Nanobody designs against the addiction module toxin RelE

The target was RelE from Alphaproteobacteria: MKIVRTRRYLKDLKRIRATEAKVAALHASIVANPAAGDVVIGLKGVRKIRFPLGNKGKSGGGRAVYLLMIGDDVAVMLKAYAKNEQADLSADDCKAIFSAIKEMTDD

The starting nanobody, numbered sequentially rather than by an antibody scheme: QVQLQESGGGLVQAGGSLRLSCAASRSLKAKVDMNWYRQPPGMQRELVATITGSGSTNYADSVKGRFTISRDRARNTVYLQMNSLKPEDTGVYYCNARFRILDLLDKIQYWGQGTQVTVSS

Predicted structure:
Amino acid sequence: MKIVRTRRYLKDLKRIRATEAKVAALHASIVANPAAGDVVIGLKGVRKIRFPLGNKGKSGGGRAVYLLMIGDDVAVMLKAYAKNEQADLSADDCKAIFSAIKEMTDD
Amino acid sequence: QVQLQESGGGLVQAGGSLRLSCAASRSLKAKVDMNWYRQPPGMQRELVATITGSGSTNYADSVKGRFTISRDRARNTVYLQMNSLKPEDTGVYYCNARFRILDLLDKIQYWGQGTQVTVSS
């Protein structure tokens, strides 16, 4: 299983101030269980997973959105956000993710 | 883990033909360019042929008109038909799968282990 990163994902991690340790733990959890994230309805192969950000209980948690490809051999990290900046994926987020998936898959 | 396995290499006389095969261990179900590279003795690995996810083909100038790349998606297999072989075509031939990915920092690609092609005079 490989974790591959988009430039958007890296910008998102910087914006929400995710530490290297938290990001590494997030990626390790996905490698250990690719299906751990919740399915995102309407985006085939896309999952959303919670991960801790710095201050527990104060800022809430982080969310990461990833695409499973190639029989779960690859997880493409598409987006990250903090719960306190948005409750869920916006319509514009879903449109952007859908377009990115079309560039990567035959579906 | 995806594995690519080349076959069909061997010894052939100049002017002869060989057909290389590259089988993927699973369906990739992704927009992927399939490539053949070769490494001549004592030289760097060089691109020989590409078939894109859309089916477009490209060839190195040294093999145009002699080599044909093709793809059987149902069998997860890519072929390289090599005609009018020359001693200069001698080398280890590698299959490569490269995913066309927008806005990624990391490459997604897989390599086969190679198959030897030897063209004698």

All structures and binding outcomes here are computational predictions, and none was measured.

The first candidate swapped A to L at position 30 in CDR1, and I to W at 101 and Y to K at 110 in CDR3. A30 had grazed the target around M104, I101 lay against M104, and Y110 met I70 and hydrogen-bonded to D73. Predicted binding was about unchanged, so the start remained the working design. L30 reached the target's M69 and I70, W101 spread onto V76 and A100, and K110 formed a salt bridge with D73, all without net benefit.

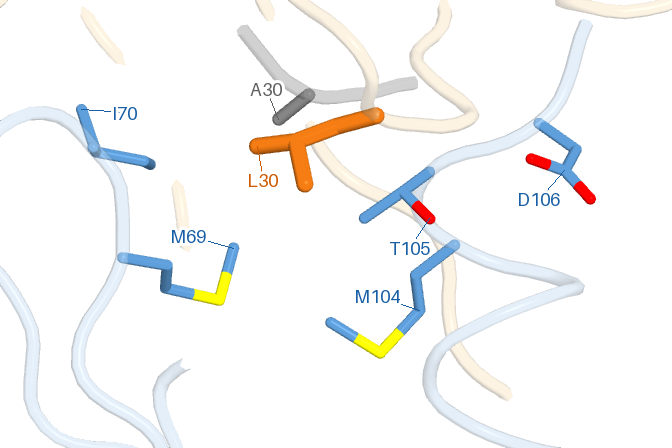
A to L at 30 near target M69, I70 and M104, with the old side chain gray, the new one orange and target residues blue. In every panel, a dashed line is a polar contact in that particular model; the description keeps to bonds found in a majority of the models.

Next came L to I at position 28 and L to H at 105. L28 had brushed the target's I70, while L105 rested on R7 and L10 and paired backbones with R5. The prediction stayed level, and neither swap was kept. H105 preserved the backbone bond and the L10 contact, suggesting that leucine was not essential there.

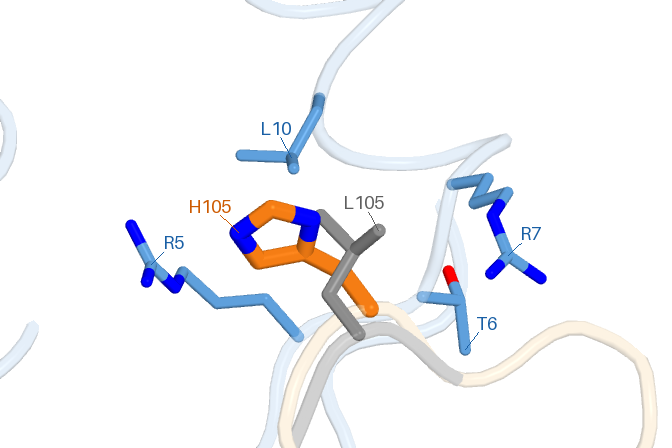
L to H at 105, with target R5, R7 and L10.

Another candidate combined K to E at position 29, K to R at 31, F to L at 99 and Y to R at 110. K29 had skimmed the target's T105 and D106, K31 hydrogen-bonded to the backbone at K102 and M104, and both aromatics touched I70. It came out behind in the prediction and was dropped. The model could not place it reliably, leaving no contacts to explain the loss.

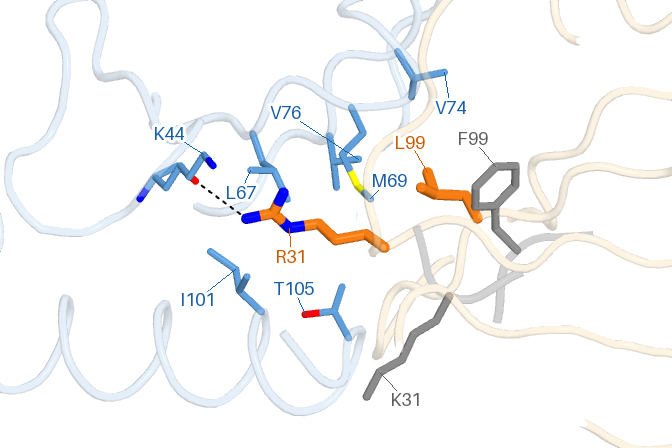
K to R at 31 and F to L at 99, with target M69, V74, V76 and T105.

Within CDR3, R to Y at position 100 was tried with I to L at 101, D to E at 103 and D to G at 106. R100 had no stable partner, I101 met the target's M104, D103 paired backbones with R7, and the binder's D106 formed a salt bridge with R5. This was a predicted loss, and was discarded. No dependable pose emerged; glycine cannot make that salt bridge, which is one possible cause.

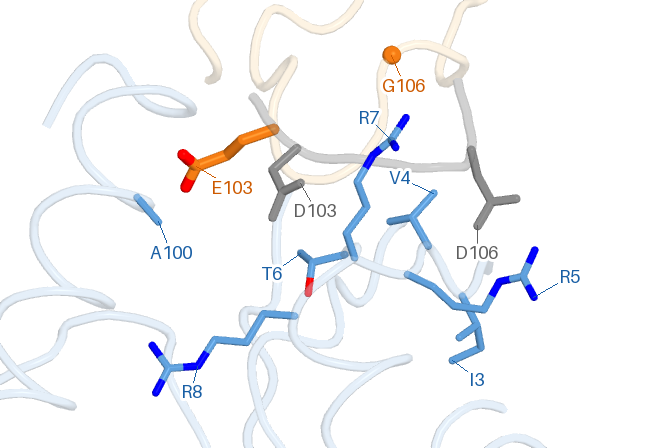
D to E at 103 and D to G at 106, overlaid on the earlier pose near target R5 and R7.

The following candidate carried D to G at position 103, D to T at 106, I to V at 108 and Y to R at 110. The old residues had engaged, respectively, the target's R7, R5, V4 with V74, and I70 with D73. It was less likely to bind, by the model, and was set aside. Its placement was uncertain, and altering so much of CDR3's contact surface obscured the cause.

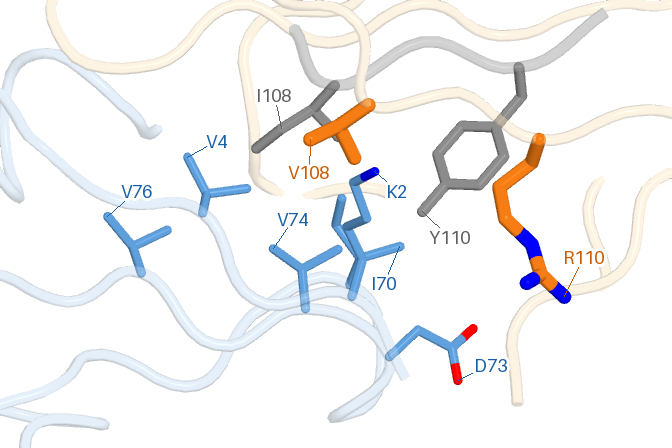
I to V at 108 and Y to R at 110, with target V4, I70, D73 and V74.

A single swap, A to S at position 30, replaced a residue lying loosely against the target's M69 and M104 to D106. Predicted affinity held steady, and the working design stood. S30 only grazed the target's D106 and D107, apparently gaining little from its hydroxyl.

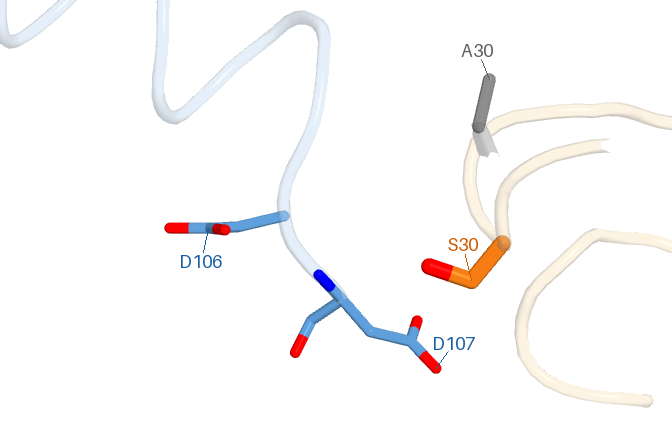
A to S at 30 near target D106 and D107, with the old binder overlaid on the new pose.

D to R at position 103 was then combined with L to I at 105 and Y to R at 110. D103 and L105 had paired backbones with the target's R7 and R5, and Y110 bonded to D73. The combination was computed to be unfavorable and was dropped, with no trustworthy pose to inspect. Arginine at 110 had now appeared repeatedly in predicted losses, though never alone.

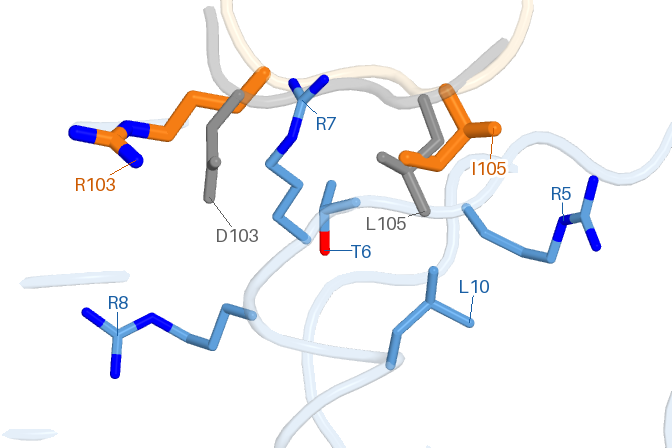
L to I at 105 and D to R at 103, with target R5, R7 and L10.

L to T at position 105 altered the side chain resting on the target's R7 and L10. The model found no real difference, and leucine stayed. T105 retained those contacts and the backbone pairing with R5, adding a side-chain hydrogen bond to R5's backbone. The main chain seemed to matter more here than a large hydrophobic group.

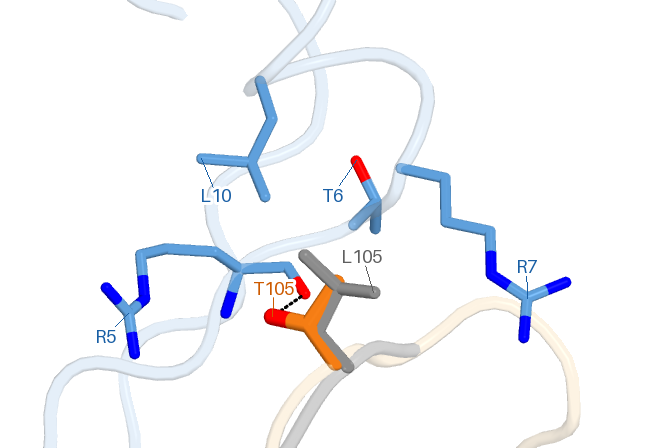
L to T at 105, with target R5, R7 and L10.

D to Y at position 103 replaced a residue that leaned on the target's R7 and paired with its backbone. Predicted binding was much the same, and the swap was not adopted. Y103 left R7 for T6, A100, E103 and M104 on the target, so the new contacts may simply have offset the lost ones.

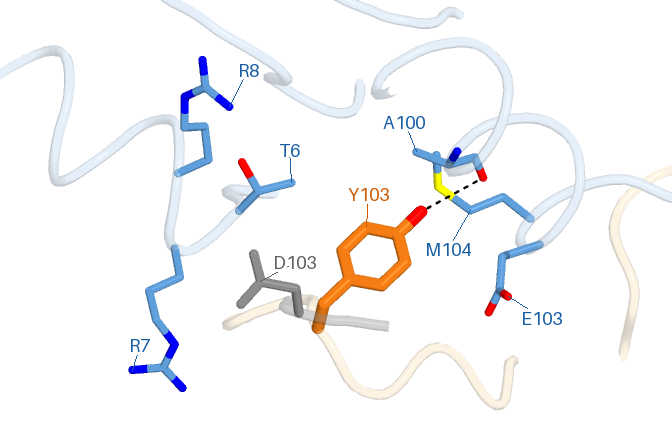
D to Y at 103, with target R7, A100, E103 and M104.

F to S at position 99 came with Q to A at 109. F99 had lain against the target's I70, and Q109 brushed K2. The candidate drew level in the prediction and was not kept. Neither new residue held a contact, while the CDR1 backbone found the target's D72, perhaps compensating.

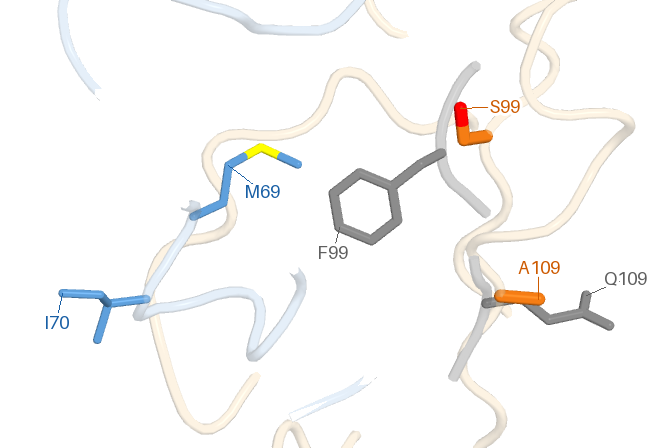
F to S at 99 and Q to A at 109, with target M69 and I70.

In CDR1, K to Y at position 29 accompanied K to L at 31. K29 had lightly touched the target's T105 and D106, and K31 hydrogen-bonded to the backbone at K102 and M104. Predicted affinity was lower, and both lysines stayed. Removing positive charge near the target's acidic tail may have hurt, but no reliable pose supported that reading.

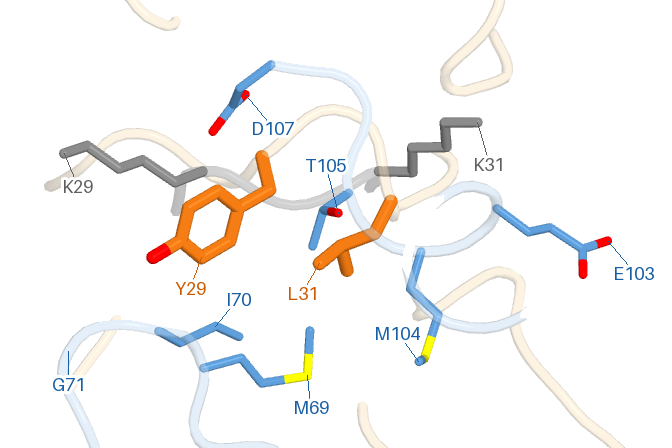
K to L at 31 and K to Y at 29, with target E103, M104 and D107.

The next candidate swapped R to Q at position 26, L to W at 28, A to M at 30 and F to A at 99. R26 had bonded to the backbone of the target's G71 and, like F99, rested on I70; L28 and A30 made only glancing contact. The prediction hardly moved, and nothing was carried forward. M30 settled on the target's M69 while the other positions loosened, suggesting that their I70 contacts were replaceable.

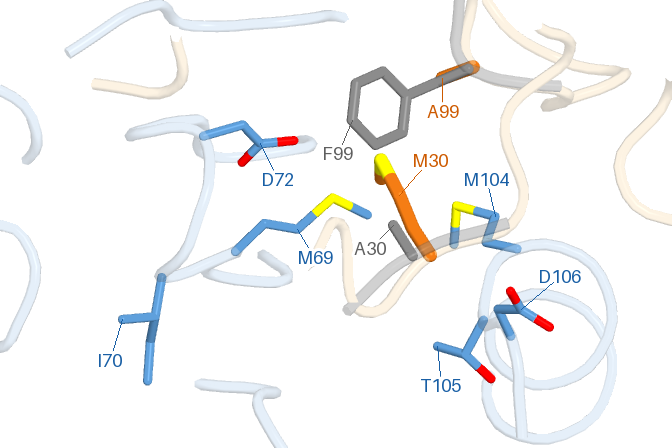
A to M at 30 and F to A at 99, with target M69 and I70.

R to N at position 100 was paired with L to A at 105. R100 had no lasting contact, whereas L105 met the target's R5, R7 and L10. The result was a predicted gain and became the working design. A105 kept the backbone bond to R5, N100 had no steady partner, and the binder's F99 reached the target's M69. A smaller side chain may have let the loop seat better, though neither swap was isolated.

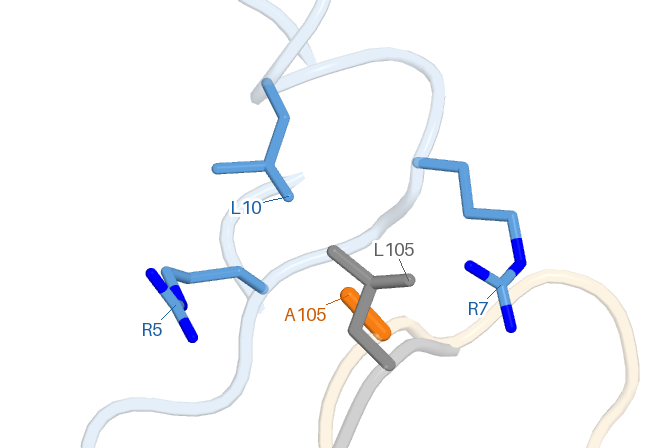
L to A at 105, with target R5, R7 and L10.

On that background came K to P at position 29, S to G at 54 in CDR2 and D to T at 103. K29 had by then formed a salt bridge with the target's D107, S54 had no steady contact, and D103 paired backbones with R7. This candidate came out ahead in the prediction and took over as the working design. P29 gave up the salt bridge, but T103 kept the R7 pairing and hydrogen-bonded to the target's E103. A neutral hydroxyl plausibly suited that acidic neighbor, although the swaps shared the credit.

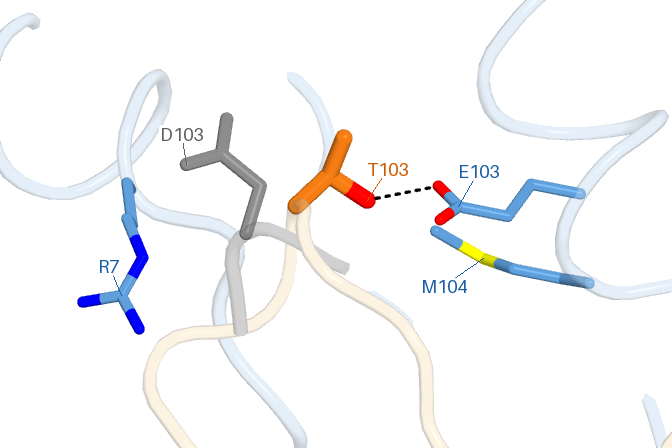
D to T at 103, with target R7, E103 and M104.

A to S at position 30 returned, alongside F to L at 99, I to L at 101 and L to Y at 102. The backbone of A30 had bonded to the target's D106, and that of L102 to R7 and E103; F99 covered M69 and I70, and I101 lay on E103 and M104. The candidate was more likely to bind, by the model, and all these swaps were kept. S30 added a side-chain hydrogen bond to the target's D106, Y102 lay against R7, L101 kept its predecessor's contacts, and L99 only skimmed M104. An aromatic ring suits arginine and may have helped; serine alone had earlier made no predicted difference.

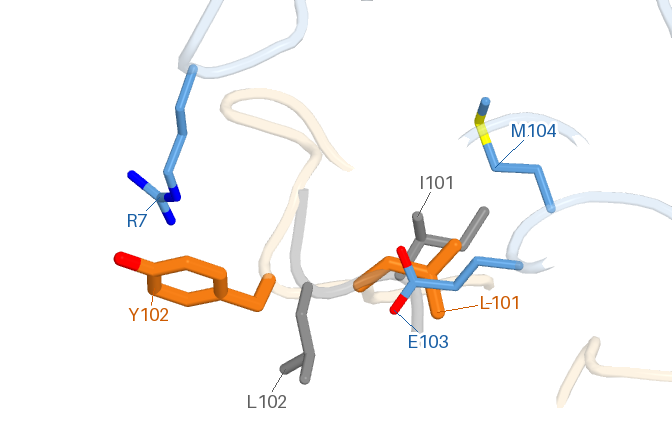
I to L at 101 and L to Y at 102, with target R7, E103 and M104.

R to K at position 26, K to R at 31 and L to P at 101 followed. R26 had rested on the target's I70, K31 bonded to the backbone of E103, and L101 lay on E103 and M104. Predicted binding was essentially unchanged, and the working design stayed. K26 and P101 made lighter contact, but the binder's R31, L99 and L104 all closed onto the target's M104, possibly making up the difference.

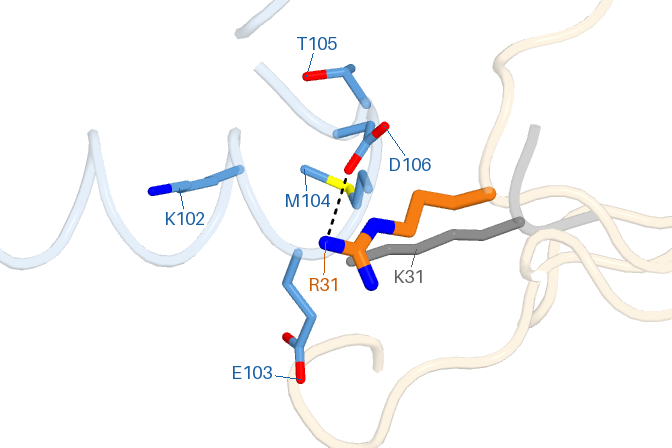
K to R at 31, with target E103, M104 and T105.

Another candidate swapped L to M at position 28, S to T at 30 and L to A at 104. L28 had grazed the target's I70, S30 bonded to D106, and L104 sat against V4. It was a large predicted loss and was dropped. T30 kept its hydrogen bonds and M28 remained peripheral, but A104 lost V4, and neighboring CDR3 residues lost contacts with the target's R7 and E103. Leucine may have been bracing the loop, though its removal was not tested alone.

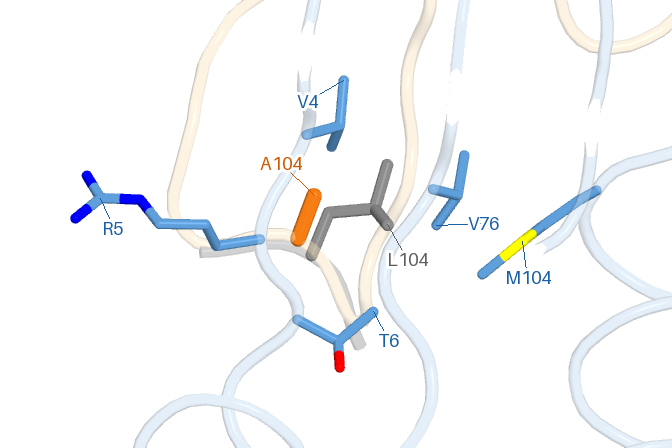
L to A at 104, with target V4, V76 and M104.

K to P at position 107 changed a CDR3 residue with no steady target contact. The swap was computed to be favorable and entered the working design. P107 had no partner either, but the backbone of the binder's Q109 gained a hydrogen bond to the target's K2, while the binder's D106 loosened against V4 and R5. Proline restricts the backbone and may have held the loop in a useful shape.

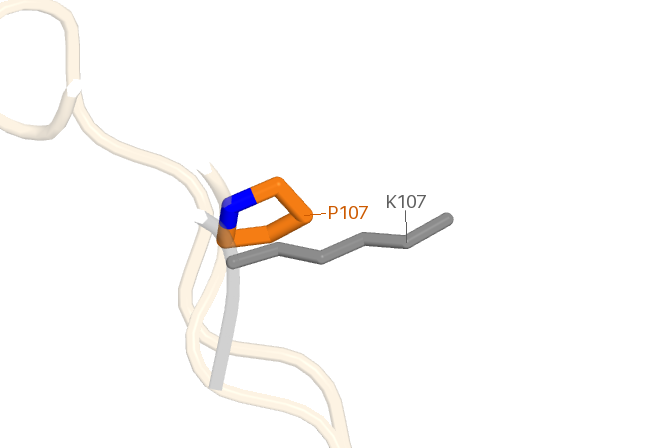
K to P at 107, with no target residue near enough to draw.

L to Y at position 104 was tried with I to W at 108. L104 had lightly touched the target's V4 to R7, V76 and M104, while I108 nestled against V4, M69 and V74. The candidate came out far behind in the prediction and was discarded. Y104 pressed onto the target's V4, V76 and M104, and W108 traded M69 and V74 for I70. One or both rings were probably too bulky for this hydrophobic patch.

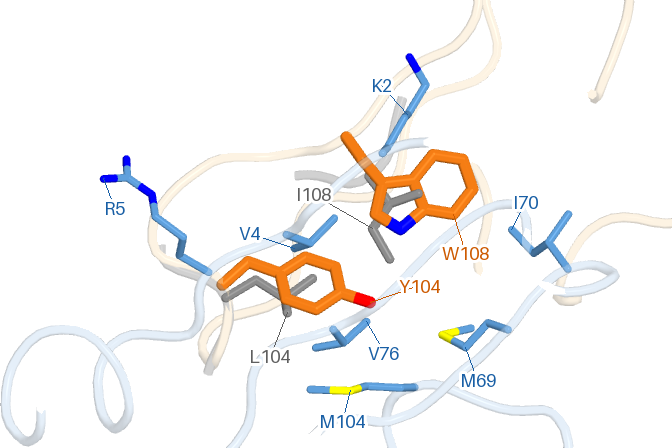
L to Y at 104 and I to W at 108, with target V4, M69, I70 and V76.

The best design overall was the working design carrying P107, with a confidently modelled interface and a large predicted gain over the start: QVQLQESGGGLVQAGGSLRLSCAASRSLPSKVDMNWYRQPPGMQRELVATITGGGSTNYADSVKGRFTISRDRARNTVYLQMNSLKPEDTGVYYCNARLNLYTLADPIQYWGQGTQVTVSS

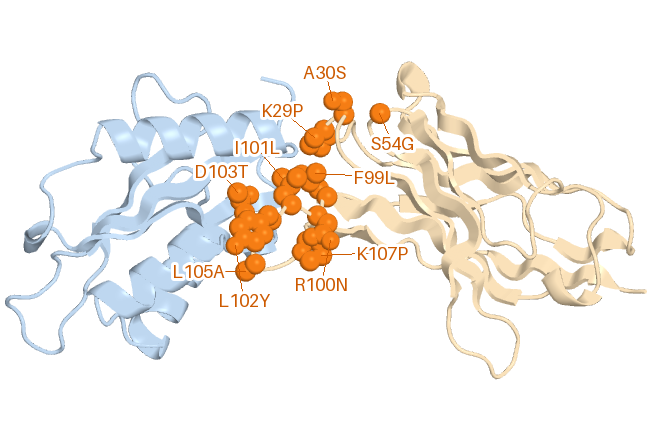
The final complex, with the target pale blue, the binder pale orange and changed side chains as orange spheres.

The predictions favor a CDR3 that follows the target's first strand into the adjoining helix, with backbone hydrogen bonds from binder positions 109, 105 and 103 to K2, R5 and R7. Around that pairing they favor alanine at 105 beside the target's L10, threonine at 103, tyrosine at 102 against R7, leucine at 101 on E103 and M104, and proline at 107. In CDR1, they favor P29 against the target's I70 and S30 bonding to its D106. Of the retained swaps, only proline at 107 was shown to help the prediction alone.

The model also favors keeping aspartate at 106 for the salt bridge to the target's R5, tyrosine at 110 beside K2 and D73, and medium aliphatic side chains at 104 and 108 over the patch formed by V4, M69, V74 and V76. It argues against alanine at 104, large rings at 104 and 108, loss of the acid at 106 and arginine at 110, although each of these warnings rests on swaps made in combination.